Interviewer: What is the target?

Designer: A protein from a Clostridiales bacterium that contains the C-terminal domain of sporulation initiation factor Spo0A. The site is mostly helical, with a few loop residues.

Interviewer: The target sequence is: MHMRNSYATAVSLGGNTSKCGYSYLASSGEIIVGLGYFPRNELNEKVYKPVAAIYRTKPHLVAREIARAVEEIWEHGDRERLRDVLGHKIIDKPTPAEVMQALANYIAEGERVIM

The starting 94-residue minibinder is: SETFKQFIEDVRRELREEIDEAKDPRQVIIAILAAARIARERAKELKRRGELDVDAIMEEIKKLLKELLPPGIEVSPEFLETVRRFFENVKKEN

Predicted structure:
């Protein structure tokens, strides 16, 4: 039994959590943990395409909505919670890739750190 | 084998727990992904014993999903390929 729910973690970051990018972000975190590594140069093939297939949309729209969710978290979300999930102090707005990687590490905590 | 049977029972339990916590169809899909990644960690024992058979695992997962998924929720071939990758990556690791 894992201790951390990916969707609950994503929405805990705050902002307008009804945006579909929050579900995409949660799914991306699960996929990255399941892959066992962060596919830095393969995000479209290994993350965005699978998420797009799940939600019946296009990979570029998945990427866009994740980026919009990260913007929403930064502008209107809980900075303390974001710091907890990222695991370090925040100076500048994190990139979508940084948030996806951090979420994956966060939900895998107590199992294995990948990336 | 008994190790494989126990593995499948663990996967069933994980899937049921995750799906029962889901509140809408999107969360059901995320729940399946969560159960699959947890199952991937358990599959490492099958690999250590020389019993990791990804095709067999995927056939059992398809049966479990048919049994456990709420009505009206279907998974695509692309989704199943994503889940298969989780177990294929265990096979490739040293």
């Amino acid at each position: 039994m894992h201790m951390r729910n990916s969707y609950a973690t994503a929405v805990s970051l705050g902002g307008n959590t009804s945006k579909c990018g929050y579900s995409y972000l949660a799914s991306s975190g699960e996929i990255i943990v399941g892959l066992g590594y962060f596919p830095r140069n393969e995000l479209n093939e290994k993350v965005y395409k699978p998420v797009a297939a799940i939600y019946r949309t296009k990979p570029h729209l998945v990427a866009r909505e994740i980026a919009r969710a990260v913007e929403e978290i930064w502008e209107h979300g809980d900075r303390e919670r974001l710091r907890d999930v990222l695991g370090h102090k925040i100076i500048d707005k994190p990139t979508p890739a940084e948030v996806m990687q951090a979420l994956a590490n966060y939900i895998a905590e107590g199992e294995r750190v990948i990336m | 084998s008994e190790t494989f049977k126990q593995f499948i029972e663990d996967v069933r339990r994980e899937l049921r727990e995750e799906i029962d916590e889901a509140k809408d169809p999107r969360q059901v899909i995320i729940a399946i992904l969560a159960a699959a990644r947890i199952a991937r960690e358990r599959a490492k024992e099958l690999k250590r014993r020389g019993e990791l058979d990804v095709d067999a695992i995927m056939e059992e997962i398809k049966k479990l999903l048919k049994e456990l998924l709420p009505p009206g929720i279907e998974v695509s071939p692309e989704f199943l390929e994503t889940v298969r990758r989780f177990f294929e990556n265990v096979k490739k690791e040293n």

How are the candidates judged?

Designer: Every structure and outcome is computed, not measured. Each candidate is compared with the baseline, the best design so far.

Interviewer: Take binder swaps R40L and R85K. R40 hydrogen-bonds to target G34's backbone, while R85 grazes the target. Is complex formation favoured?

Designer: Strongly disfavoured, in the prediction. L40 still touches G34 but cannot make that bond, and K85 has no steady contact. Binder N89 also loses its bond to target L35. Lost backbone bonds may explain it.

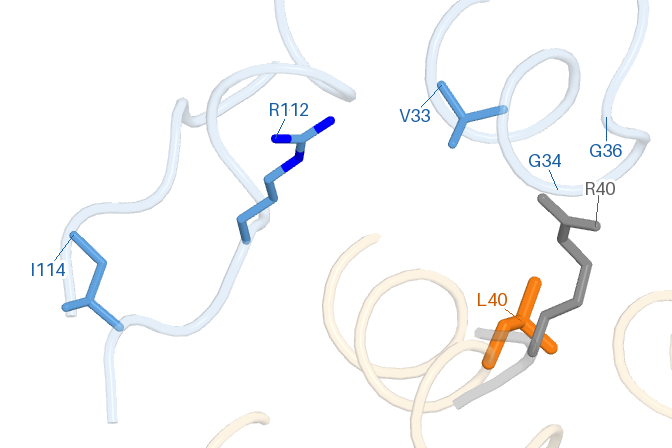
R40L near target G34 and R112, with the old side chain gray, the new one orange and target residues blue. Each close-up shows one of several predicted models, with close polar atoms joined by dashes; the text follows the consensus of the predictions, so the two can differ.

Interviewer: R37, on binder helix 2, packs against target E30, V33 and I107 and forms salt bridges with E30 and E111. What does R37M do?

Designer: It severely impairs predicted binding, leaving no reliable placement. Methionine keeps a long hydrophobic chain but lacks the charge, so pairing with the acids probably matters.

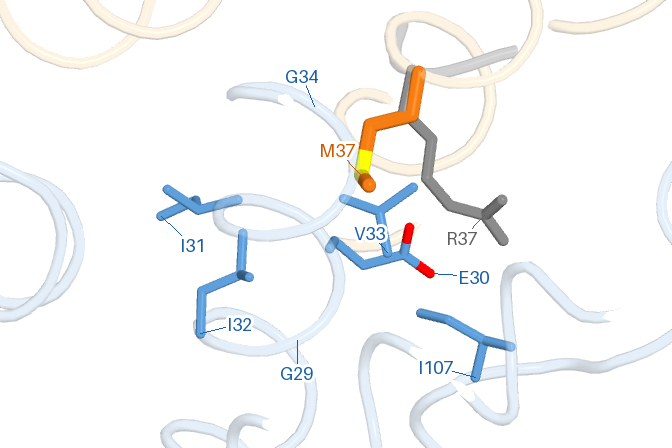
R37M overlaid on the earlier pose, near target E30, V33 and I107.

Interviewer: Evaluate E18N, L33V and F86Q. E18 hydrogen-bonds to target H2, L33 rests on target S27, E30 and I31, and F86 on I31 and G34.

Designer: A much worse predicted binder, with no dependable pose. Shrinking L33 and making F86 polar could uncover target I31, though the effects are inseparable.

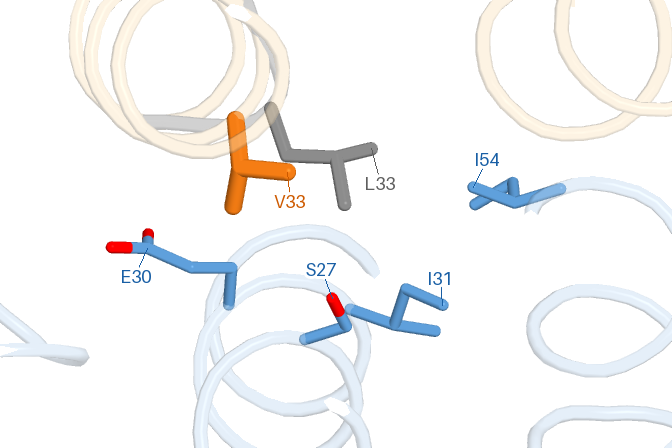
L33V overlaid on the earlier pose, near target S27, E30 and I31.

Interviewer: Where do E41H, F79W and E93D push binding? F79 lies against target I54, while E41 and E93 brush target E111 and R112.

Designer: Sharply downward, as modelled. Yet H41 gains a hydrogen bond to E111, W79 keeps I54, and D93 loses only a faint contact. The contacts don't explain the drop.

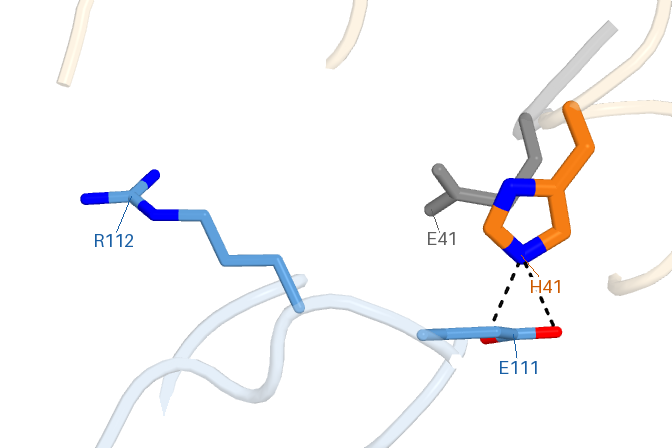
E41H beside target E111 and R112.

Interviewer: Do A34D, R37P and N89E favour the complex? Binder A34 skims target E30, R37 pairs with it, and N89 bonds to target L35's backbone.

Designer: They heavily disfavour the predicted complex, and its arrangement becomes uncertain. Plausibly, proline disrupts the helix and removes the salt bridges, while aspartate repels E30.

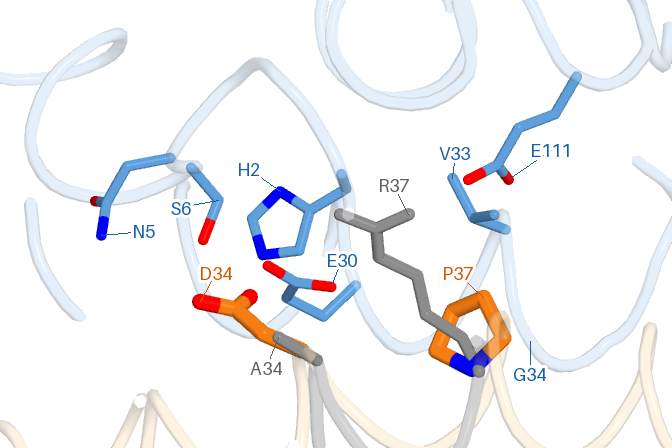
R37P and A34D overlaid on the earlier pose, near target E30, V33 and E111.

Interviewer: Explain what R26P and R49Q do. R26 leans on target Y55, and R49 has no steady contact.

Designer: They enhance predicted binding, and both enter the baseline. P26 still meets Y55 and Q49 stays clear, so contacts offer no explanation. Proline may steady the first turn of helix 2, but neither swap is isolated.

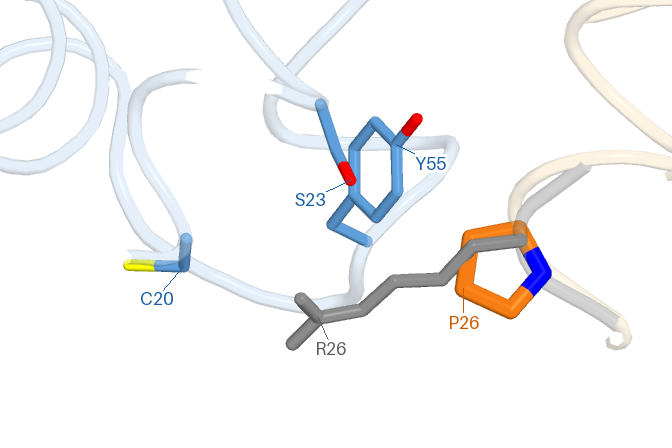
R26P near target S23 and Y55.

Interviewer: Are L33I and N89T better, worse or equivalent? L33 covers target S27, E30 and I31, and N89 bonds to L35's backbone.

Designer: Worse, by prediction. I33 keeps those partners, but the shorter T89 loses the bond. Binder P26, R37 and R40 also shed contacts while I29 and I30 gain some, suggesting a less favourable seating.

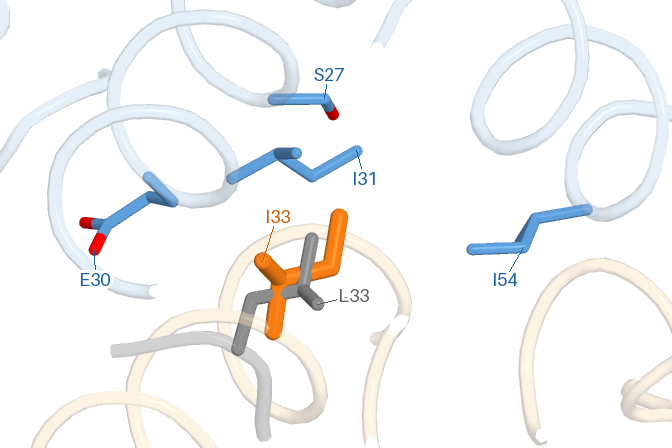
L33I against target S27, E30 and I31.

Interviewer: F86, on binder helix 4, sits against target I31 and G34. Which way does F86E move binding?

Designer: Far downward in the prediction, with no trustworthy pose. Glycine has no side chain, so a ring can lie close there. Glutamate likely forfeits that packing and puts charge on a nonpolar patch.

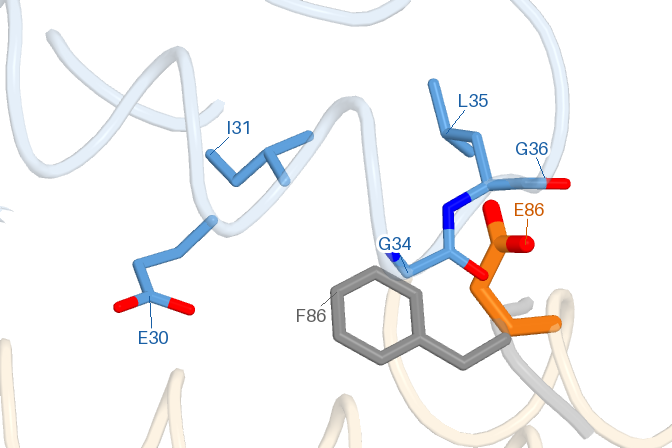
F86E overlaid on the earlier pose, near target I31, G34 and L35.

Interviewer: Is the complex favoured by E18N, E21R and E78D? Those glutamates contact target H2, M1 and A53, respectively.

Designer: Disfavoured, as computed. N18 and R21 lose steady contact, and D78 hardly reaches A53. These small peripheral losses may add up.

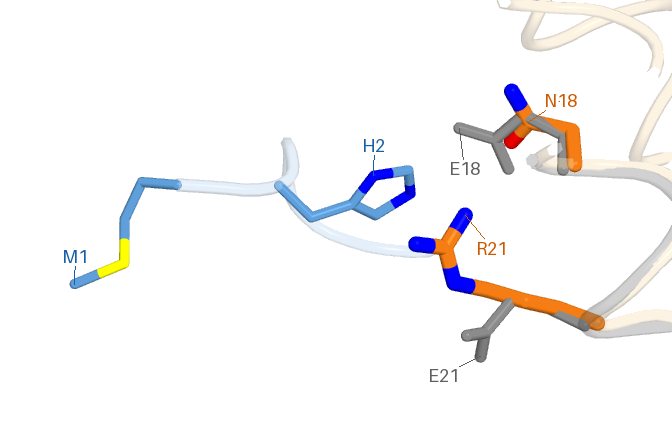
E21R and E18N near target M1 and H2.

Interviewer: E78 touches target A53 from the start of helix 4. What does E78P do?

Designer: It improves predicted binding and joins the baseline. P78 keeps A53, while binder I29 gains target Y55 and binder I30 gains target A26, though R40 loses a bond to L35. Proline probably suits both the helix's first turn and its nonpolar neighbour.

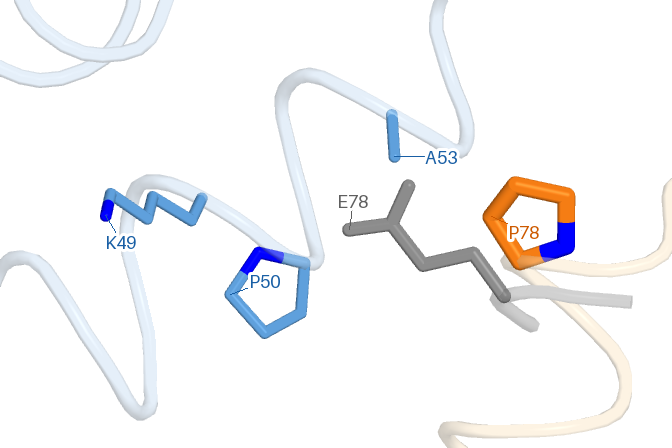
E78P near target P50 and A53.

Interviewer: F79 packs against target I54. How does F79I rate?

Designer: About equivalent in the prediction, so F79 stays. I79 keeps I54, which P78 now reaches too, while L33 loses target I31. An aromatic ring seems unnecessary here.

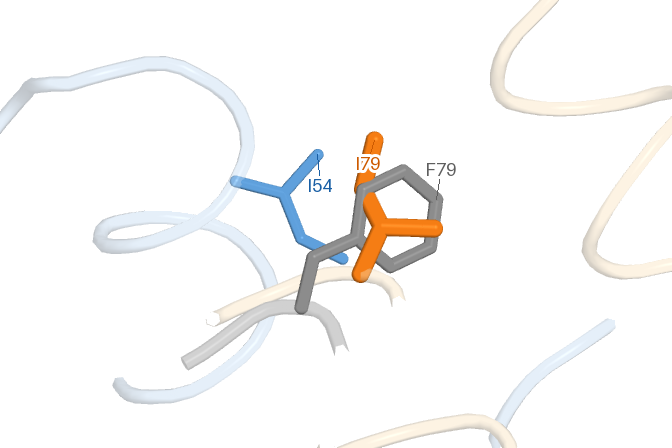
F79I beside target I54.

Interviewer: In which direction do E41K, F79I and F86Y push binding? E41 sits near the like-charged target E111, F79 on I54, and F86 on I31 and G34.

Designer: Steeply downward, as modelled, with no convincing placement. F79I alone is neutral, so suspicion falls on the others. Tyrosine's hydroxyl may fit poorly, but lysine could also contribute.

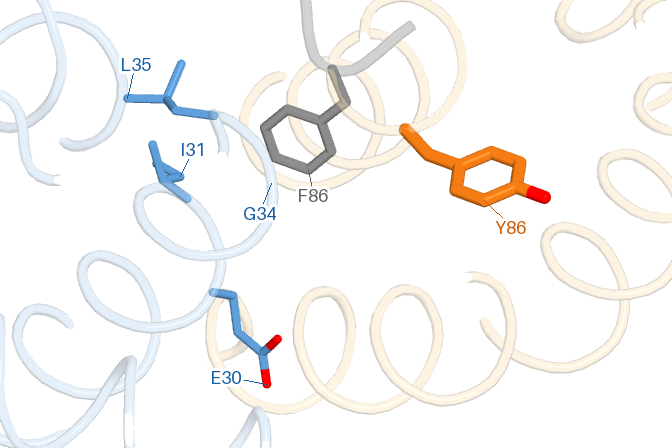
F86Y overlaid on the earlier pose, near target I31 and G34.

Interviewer: Do R37F and R85Q favour complex formation? R37 pairs with target E30 and touches V33 and I107, while R85 now rests on target L35.

Designer: They greatly disfavour it in the prediction, and the pose is unreliable. R85Q may contribute, but phenylalanine, like methionine and proline, cannot pair with E30.

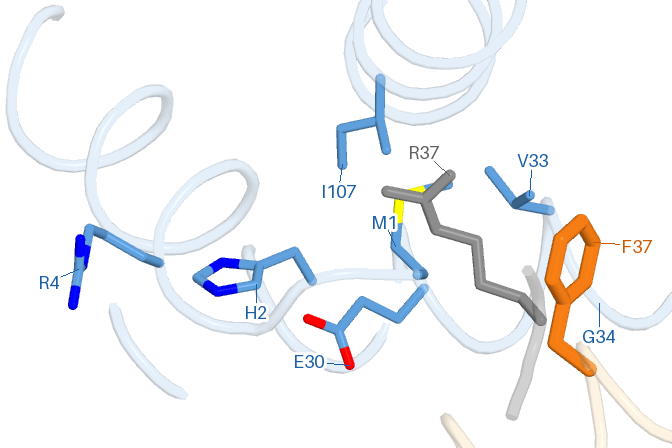
R37F near target E30, V33 and I107.

Interviewer: What do R40Q, E41G and F79L do? R40 bonds to target G34's backbone, E41 neighbours target E111, and F79 touches I54.

Designer: They strengthen predicted binding, and all three carry forward. Q40 keeps the bond that leucine cannot make, G41 removes a possible repulsion, and L79 retains I54. N89's bond moves from target L35 to G34. No swap earns the credit alone.

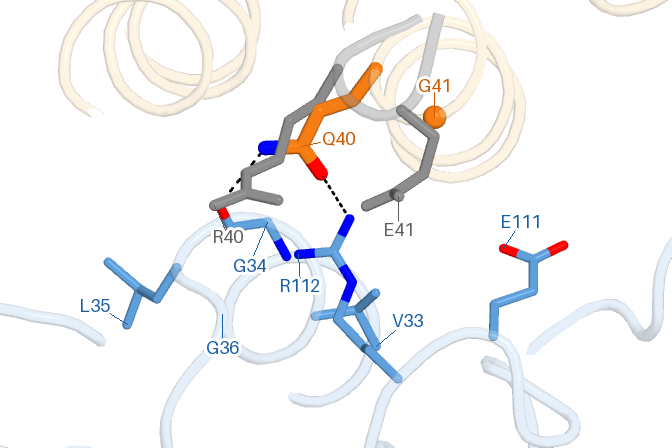
R40Q and E41G near target G34, E111 and R112.

Interviewer: Evaluate E17K, L33F and F86L. E17 has no steady contact, L33 meets target S27 and E30, and F86 covers I31 and G34.

Designer: A far worse predicted binder, in a shifted pose. K17 stays clear and F33 keeps its partners, but L86 only grazes target V33. New bonds form, yet binder E18 and Q27 lose contacts. Added bulk at 33 or the missing ring at 86 may unseat it.

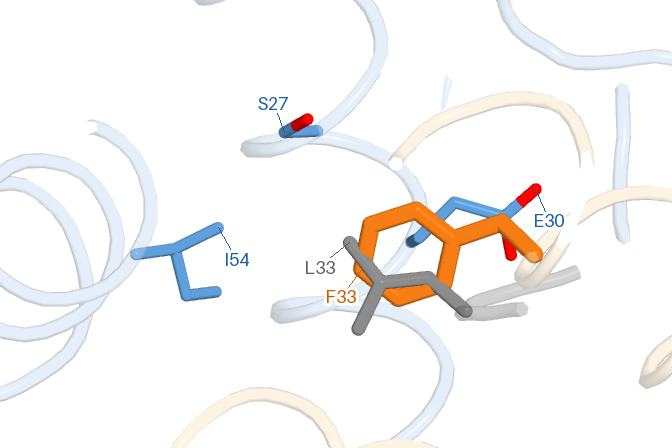
L33F near target S27, E30 and I54.

Interviewer: Binder I30 nestles against target Y7, S23 and A26. Where does I30M send binding?

Designer: Downward, by prediction. M30 trades S23 for S27, and binder P26 loses target Y55. The compact, branched isoleucine probably fits better than flexible methionine.

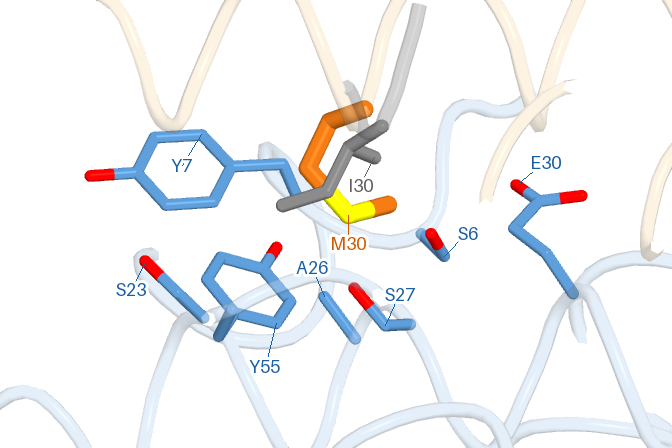
I30M among target Y7, S23, A26 and S27.

Interviewer: Which design is best overall?

Designer: The one carrying R26P, R40Q, E41G, R49Q, E78P and F79L. It is predicted to bind far better than the start, with a confidently modelled interface.

Its sequence is: SETFKQFIEDVRRELREEIDEAKDPPQVIIAILAAARIAQGRAKELKRQGELDVDAIMEEIKKLLKELLPPGIEVSPPLLETVRRFFENVKKEN

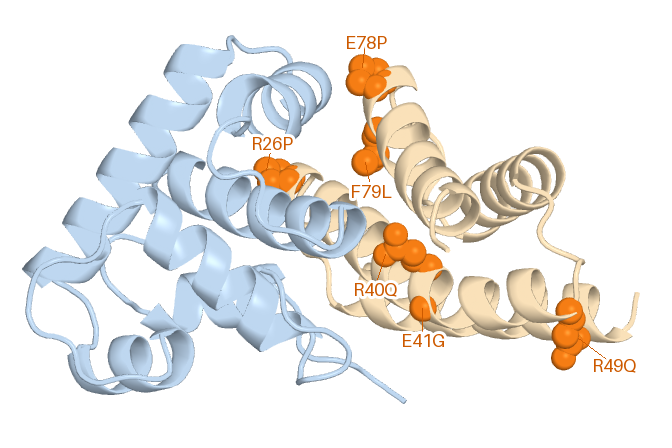
The final complex, with the target pale blue, the binder pale orange and side chains changed from the start as orange spheres.

Interviewer: What does this target want from a binder?

Designer: The predictions favour arginine at binder position 37, pairing with target E30, and phenylalanine at 86, over target I31 and G34. They favour binder I30 against target Y7, S23 and A26, leucine at 33, and a moderately sized hydrophobic residue at 79 against target I54.

They also favour hydrogen-bond donors, Q40 and N89, reaching target G34's backbone, and proline at 78. Proline at 26 and glycine at 41 look useful, though each arrives with other swaps. Avoid removing the charge at 37 or adding one at 86, and be wary of resizing 33 or shortening 89.